Researcher: The target is a bacterial PIN domain-containing protein, and the binder is a nanobody of 124 residues, numbered sequentially rather than by an antibody scheme.

Target sequence: MPGSVSGPAVLDASAVLAWLRAEPGAEVVETYLDAAVLSAVNLSEVYQKLAQRGVDADRTLRQLRTLGIRAEPVTAADAVTAATLWPATRAAGLSLGDRCCLALATRLDGPAITADTAWTALDVGVTVVPIR

Starting nanobody: QVQLQESGGGLVQAGGSLRLSCAASGRTFSRYIMGWFRQAPGKEREFVAAVLWSGALTYYADSVKGRFTISRDNAKNTVFLQMNSLKPEDTAVYYCAGSKADLLTDRPEEYEYWGKGTQVTVSS

Co-folded model of the target and the binder:
């Protein structure tokens, strides 16, 4: 809903990668980049994908930080929250990384931004914004 | 086929400025990484700058940081290189290039499309 004073947009790995690769929905991700956050687990996933392609992942992550995108650690509380999300997310196949993204969105009281439309049907206690 | 055409080159005195443009035809590059490379006589083509599809991220060679600015206008299918504080060492043919690579890259082999180049000559 417009006018929320809630916390920052929390990007999952799929949203970051879609933006970097100019996939469908990349323009939507662009609108959320100011002060966006990324769970350290999702950071790891992005780094892995970049490194697998032989790309300079360190440079890319420095550039994301320059834009104002910051990584957030996974806290013990986040880990527990991610575990409690399993019953609501298991049928849709959300990974631990996906649940850590949702846990961070819960802690920061912000929307979760994803390229995975399966998230929109889930009762996960945070606003989910699909990019396509 | 995609064609890239550079313009804006020329002769300029050291300390001066030039703005290069690269217009694309045959397809839109709004989804491409765009870059500038340069090649001086007897040297290998070297990376100058690159810009992400949206314009939000840029990357520069150390030799041009602070002096050159890459930008793009996706509505006009054009990429620019603003070159300030030019030095004789900047003398080269400048090439515009485009890539569907996942990320900003300084590796010329990652770029699929290349312009014909424009000469920049910086006199002392």

Where is the site?

Modeller: It is a mostly helical surface, where the target's hydrophobic Trp19, Leu20 and Leu67 lie among charged residues such as Arg21, Glu27, Glu30 and Arg59. All structures and binding effects here are predictions, not experimental findings. Each variant is compared with the reference, the best design up to that point.

Researcher: Suppose I claim that L52Y and the starting design bind about equally. True or false?

Modeller: False; the variant is predicted to bind worse. The binder's Leu52, in CDR2, packs against target Trp19. With tyrosine there, no reliable pose emerges. The larger ring may crowd the tryptophan.

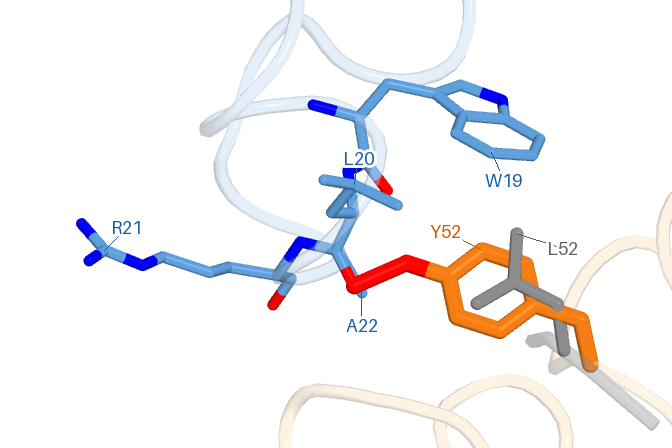
L52Y beside target Trp19, Leu20, Arg21 and Ala22, with the old side chain gray, the new one orange and target residues blue. Here and below, any dashes link polar atoms that lie close in one sampled model; only those that persist from model to model count as bonds in the text.

Researcher: In short, what is the expected effect of R31I/L104F?

Modeller: It is expected to diminish binding. In CDR1, Arg31 hydrogen-bonds to the backbone of target Ala22 and Glu23, packs on Ala22 and forms a salt bridge with Glu27. Isoleucine can supply none of those polar bonds. Leu104, in CDR3, only grazes target Val55 and Gln63. The variant's placement is uncertain, and the two effects cannot be separated.

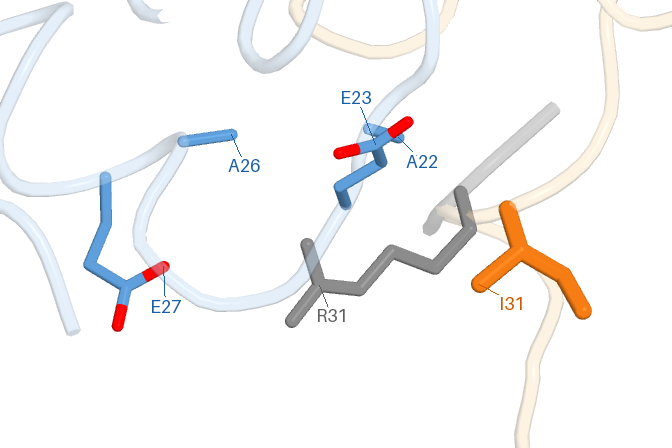
R31I with target Ala22, Glu23, Ala26 and Glu27.

Researcher: Does R31N gain or lose affinity?

Modeller: It loses predicted affinity, and no dependable complex forms. Asparagine can donate hydrogen bonds, but it is short and neutral. Arg31 probably needs both reach and charge to engage the target's backbone and Glu27 together.

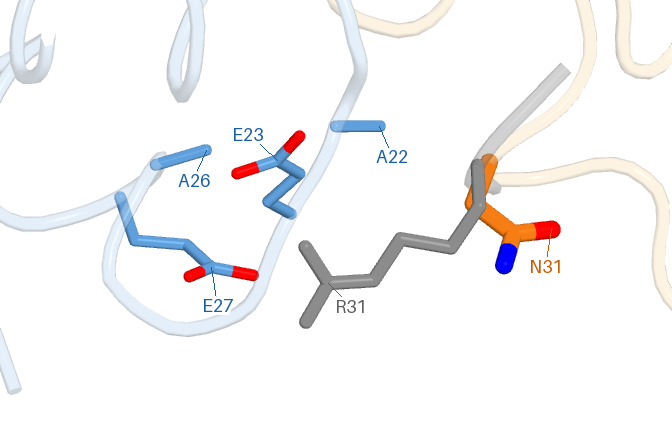
R31N near target Ala22, Glu23, Ala26 and Glu27.

Researcher: Would you categorise L52N as affinity-enhancing, affinity-reducing or affinity-neutral?

Modeller: Affinity-enhancing, by prediction, so it becomes the reference. Leucine packs on target Trp19, whereas asparagine only brushes it. The contacts do not explain the gain, though a compact polar residue might let CDR2 settle more comfortably.

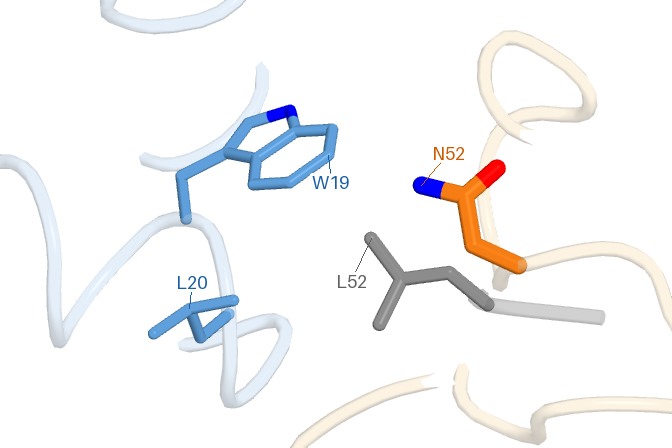
L52N next to target Trp19 and Leu20.

Researcher: True or false: A56L would boost affinity.

Modeller: True, computed affinity goes up, and the edit is carried forward. In the reference, CDR2's Ala56 makes only slight contact with target Leu67. Leucine packs against Trp19, Glu30 and Leu67, apparently filling a largely hydrophobic space that a methyl group leaves open.

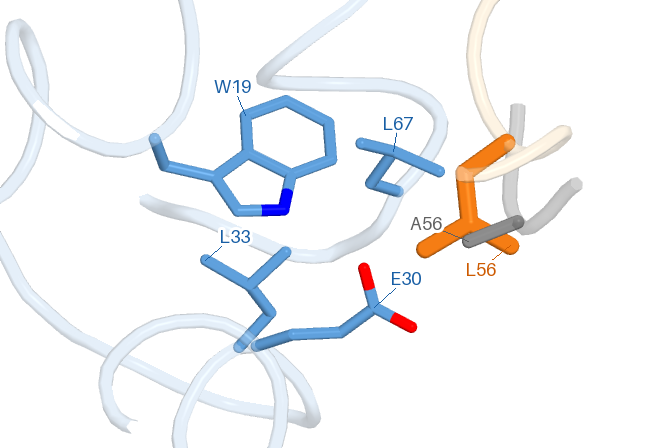
A56L among target Trp19, Glu30, Leu33 and Leu67.

Researcher: Is it true that W53R and the reference bind about equally?

Modeller: No; it is predicted to bind far worse. The binder's Trp53, in CDR2, hydrogen-bonds to the backbone of target Trp19 and packs on Trp19, Ala22, Ala26 and Glu27. Arginine yields no trustworthy pose. Even with acidic residues nearby, a flexible charged chain seems a poor substitute for that broad, rigid ring.

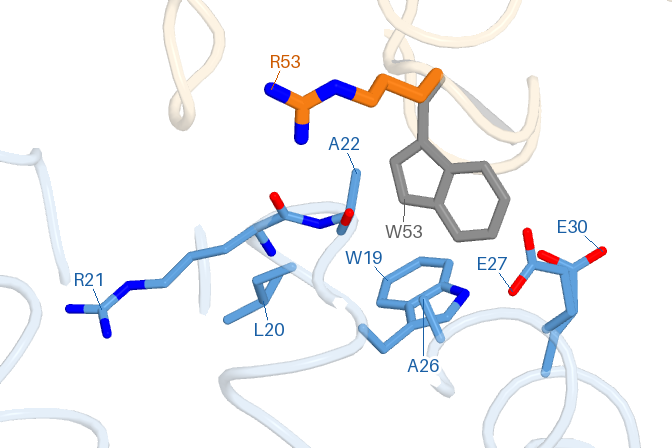
W53R laid onto the reference pose, with target Trp19, Ala22, Ala26 and Glu27.

Researcher: Briefly, what should S54D do to binding?

Modeller: It is expected to diminish binding sharply. CDR2's Ser54 sits lightly against target Trp19 and Glu30, and the aspartate variant cannot be placed with confidence. A likely cause is repulsion from Glu30, whose carboxylate is compatible with a serine hydroxyl but not with another negative charge.

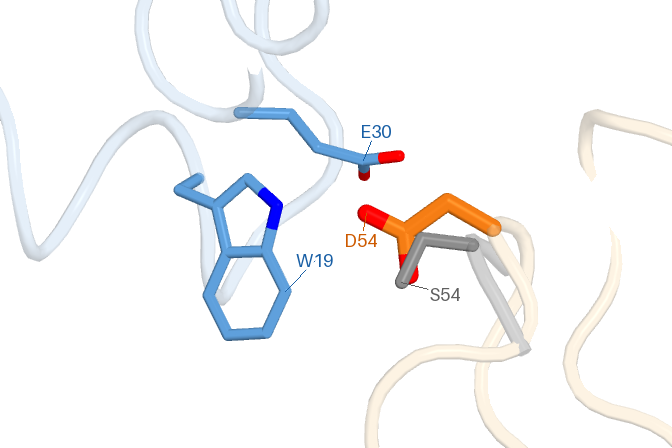
S54D laid onto the reference pose beside target Trp19 and Glu30.

Researcher: Explain whether N52K/L57M gains or loses affinity.

Modeller: It loses a great deal of predicted affinity, and its pose is unresolved. Asn52 skims target Trp19, while Leu57, also in CDR2, packs on Trp19, Gln63 and Leu67. Lysine may crowd position 52, or methionine may fit less snugly than leucine; neither can be singled out.

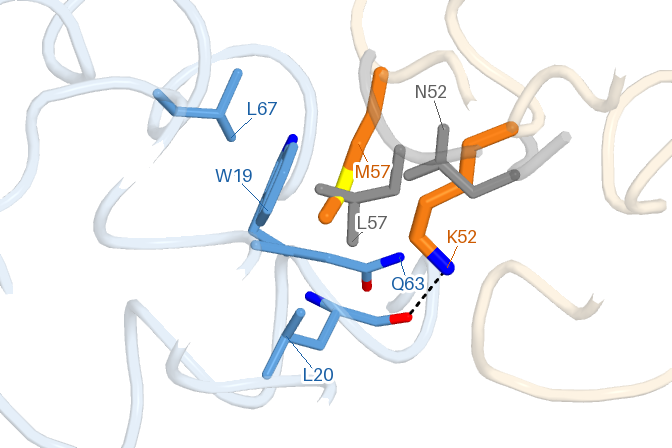
N52K/L57M with target Trp19, Leu20, Gln63 and Leu67.

Researcher: Which category fits Y32D/L103G: enhancing, reducing or neutral?

Modeller: Affinity-enhancing in the prediction, and both edits join the reference. Position 32, in CDR1, has no lasting target contact with either residue. CDR3's Leu103 packs on target Leu20, Leu50 and Val55, whereas glycine merely grazes Thr60. Elsewhere, the binder's Arg31 gains packing on Ala22, and its Thr58 loses a backbone hydrogen bond to Gln63. These contacts hardly account for a gain. Glycine might let the loop relax, but neither edit can take the credit alone.

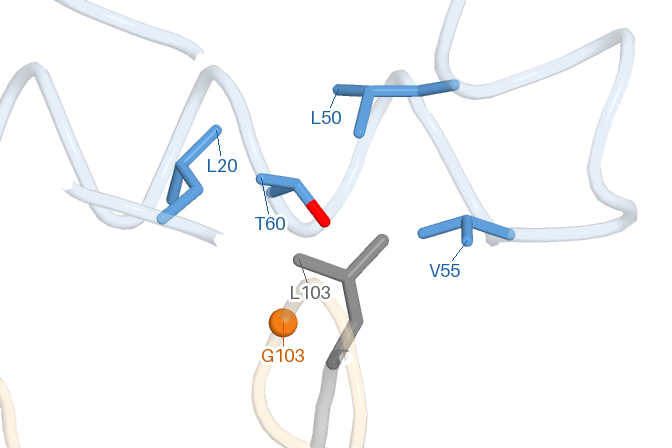
L103G near target Leu20, Leu50, Val55 and Thr60.

Researcher: Would R31F boost affinity?

Modeller: No; predicted affinity falls steeply, with no convincing pose. Phenylalanine offers surface for packing but cannot reproduce Arg31's hydrogen bonds to target Ala22 and Glu23 or its salt bridge to Glu27. This spot appears to need a charged donor.

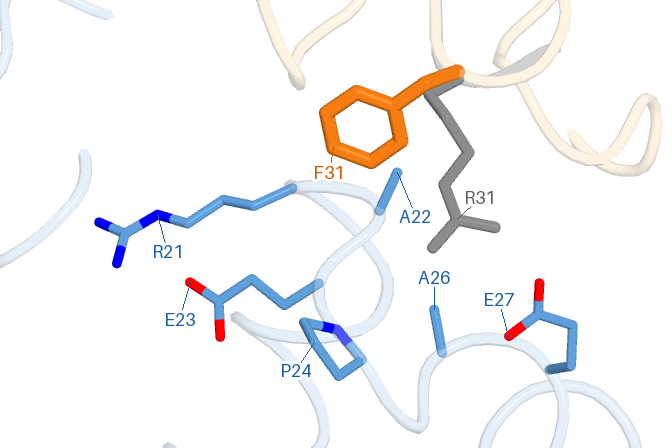
R31F laid onto the reference pose near target Ala22, Glu23, Pro24 and Glu27.

Researcher: My next claim is that G103L/L104W binds about as well as the reference. Does it hold?

Modeller: No; it is modelled to bind worse. Where glycine only brushes target Thr60, the restored Leu103 packs on Leu20, Arg21, Leu50, Arg53 and Val55. However, Leu104 in this reference packs on target Gln63 and makes a backbone hydrogen bond to Arg59, and tryptophan trades both for a glancing contact with Val55. The binder's Thr58 regains its bond to Gln63, while Ser54 loses one to Glu30. Extra packing at 103 does not seem to offset the losses.

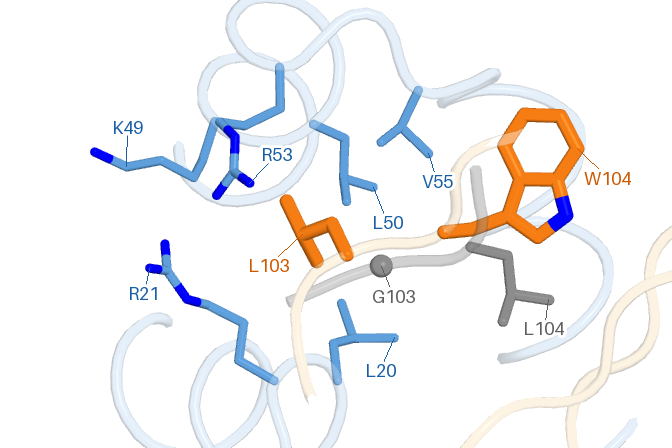
G103L/L104W with the old binder laid onto the new pose, near target Leu20, Arg21, Leu50, Arg53 and Val55.

Researcher: What is the short answer for L104R?

Modeller: It is expected to diminish binding. Arginine packs on target Gly54 and gives up Leu104's contacts with Arg59 and Gln63. The binder's Asp102 loses its packing and salt bridge with Arg21, and Ser54 loses its bond to Glu30. In return, Thr58 bonds to target Gln63 and Ala101 packs on Arg21. Added positive charge near the target's arginines may displace CDR3.

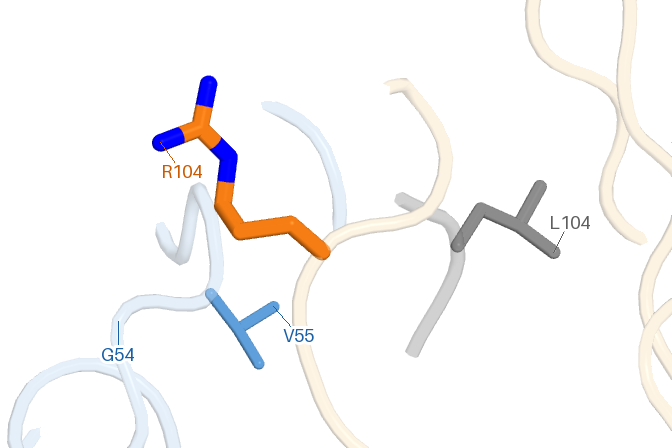
L104R with the old binder laid onto the new pose, beside target Gly54 and Val55.

Researcher: Does R31Y/G103Q gain or lose affinity?

Modeller: It loses predicted affinity heavily, and its position on the target is uncertain. Tyrosine has a hydroxyl but lacks the charge that Arg31 pairs with target Glu27. Glutamine adds bulk where Gly103 just meets Thr60. The other edits at 31 make arginine's loss the main suspect, though glutamine may contribute.

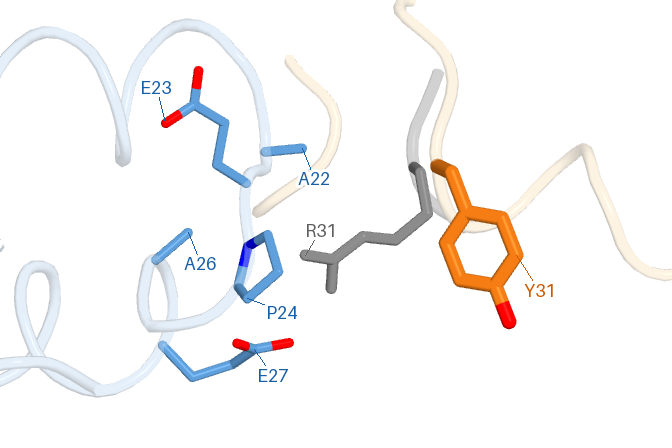
R31Y laid onto the reference pose near target Ala22, Glu23, Pro24 and Glu27.

Researcher: How would you categorise D102N?

Modeller: As affinity-enhancing, by prediction, making it the new reference. CDR3's Asp102 forms salt bridges with target Arg21 and Arg53 and packs on both, as well as on Val55. Asparagine keeps the Val55 packing and makes a backbone-to-backbone hydrogen bond with Leu20, while the binder's Ala101 now packs on Arg21. Exposed salt bridges compete with water and can be worth little, so this seating of the loop may outweigh them.

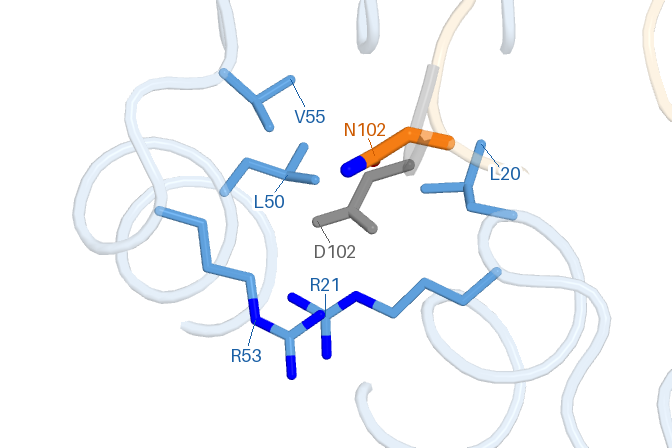
D102N among target Leu20, Arg21, Leu50, Arg53 and Val55.

Researcher: True or false: L56G would raise affinity.

Modeller: False; computed affinity goes down. The binder's Leu56 packs on target Trp19, Glu30 and Leu67, while glycine keeps only faint contact with the latter two. Removing the side chain presumably reopens the space that leucine fills.

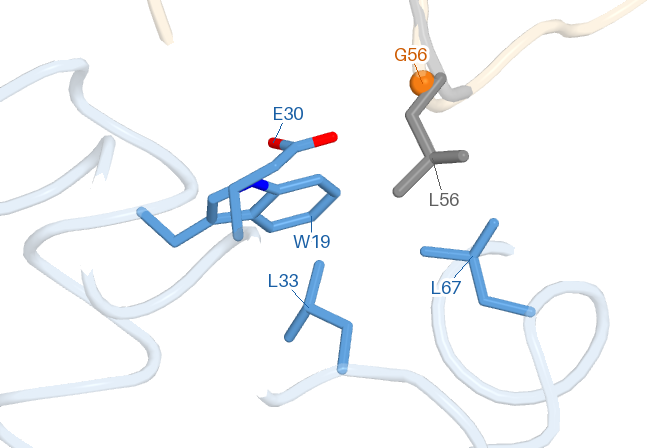
L56G with target Trp19, Glu30, Leu33 and Leu67.

Researcher: And the claim that L56F binds about the same as the reference?

Modeller: False; it is predicted to bind worse. Phenylalanine packs on target Glu30 and reaches Leu33, but loses leucine's packing on Trp19 and Leu67. The flat ring seems to point away from them, suggesting that shape matters as well as hydrophobicity.

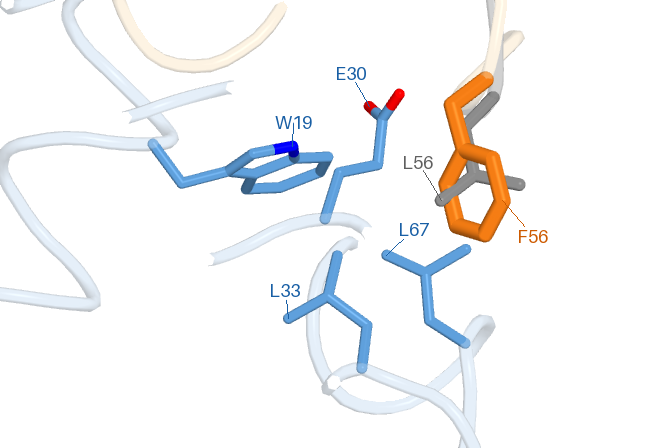
L56F with target Trp19, Glu30, Leu33 and Leu67.

Researcher: What effect is expected from L57I/L104V?

Modeller: Binding is expected to diminish greatly. Ile57 packs on the same target residues as leucine: Trp19, Gln63 and Leu67. Val104 scarcely reaches Gln63, losing Leu104's packing there and its backbone hydrogen bonds to Arg59 and Gln63. The binder's Tyr59 gains a hydrogen bond to target Arg59, but Leu56 stops packing on Leu67. Both new side chains branch close to the backbone, which may shift their loops. The visible losses centre on 104, but neither edit is isolated.

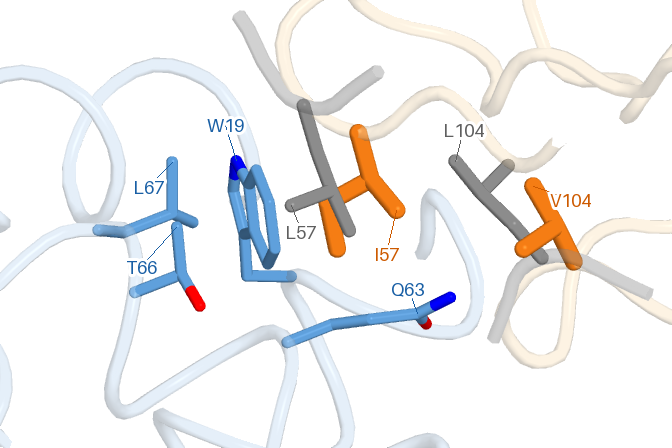
L57I/L104V with target Trp19, Gln63, Thr66 and Leu67.

Researcher: Does L56P gain or lose affinity?

Modeller: It loses predicted affinity. Proline only skims target Trp19, Glu30 and Leu67, where leucine packs firmly. The binder's Asn52 now packs on Trp19, apparently without compensating. Proline probably lacks the reach and may also constrain the loop.

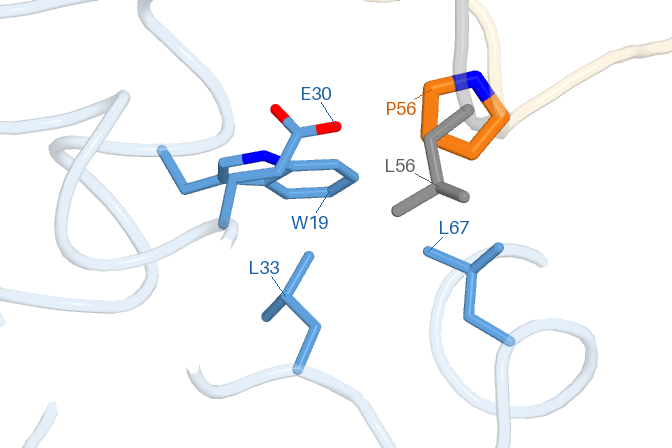
L56P with target Trp19, Glu30, Leu33 and Leu67.

Researcher: Which design is best overall?

Modeller: The one carrying Y32D/L52N/A56L/D102N/L103G. It is predicted to bind far better than the start, with a confidently modelled interface.

Its sequence: QVQLQESGGGLVQAGGSLRLSCAASGRTFSRDIMGWFRQAPGKEREFVAAVNWSGLLTYYADSVKGRFTISRDNAKNTVFLQMNSLKPEDTAVYYCAGSKANGLTDRPEEYEYWGKGTQVTVSS

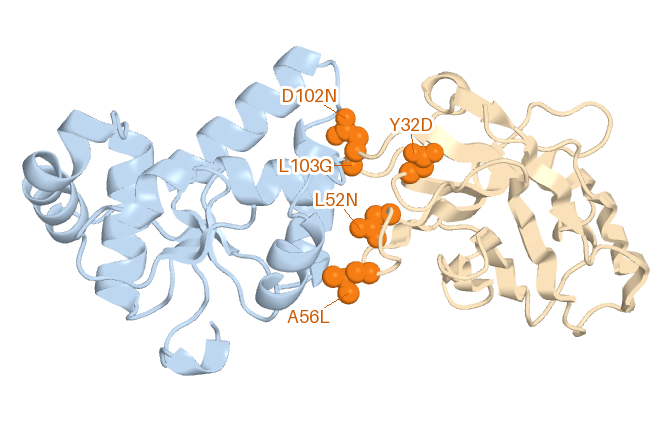
The whole final complex, with the target pale blue, the binder pale orange and side chains that differ from the start as orange spheres.

Researcher: What does this target want from a binder?

Modeller: The predictions favor nonpolar packing around target Trp19, supplied by the binder's broad Trp53 ring and its leucines at 56 and 57, which also reach Leu67. Along the acidic edge, they favor long, positive Arg31 for target Glu27 and the nearby backbone, and small, neutral Ser54 to hydrogen-bond with Glu30. Compact Asn52 does better than leucine.

In CDR3, they favor neutral Asn102, with its backbone bonded to target Leu20, beside Ala101 packing on Arg21 and Ala22. Gly103 is supported only together with Asp32. Leu104 packs on target Gln63 and bonds through its backbone to Gln63 and Arg59. That arginine also receives packing from the binder's Tyr59, a hydrogen bond from Thr105 and a salt bridge from Asp106, though no edit probes those positions.

The predictions argue against replacing Arg31, Trp53 or Leu104, putting a negative charge at 54, adding bulk at 52, or using a shorter or aromatic side chain at 56.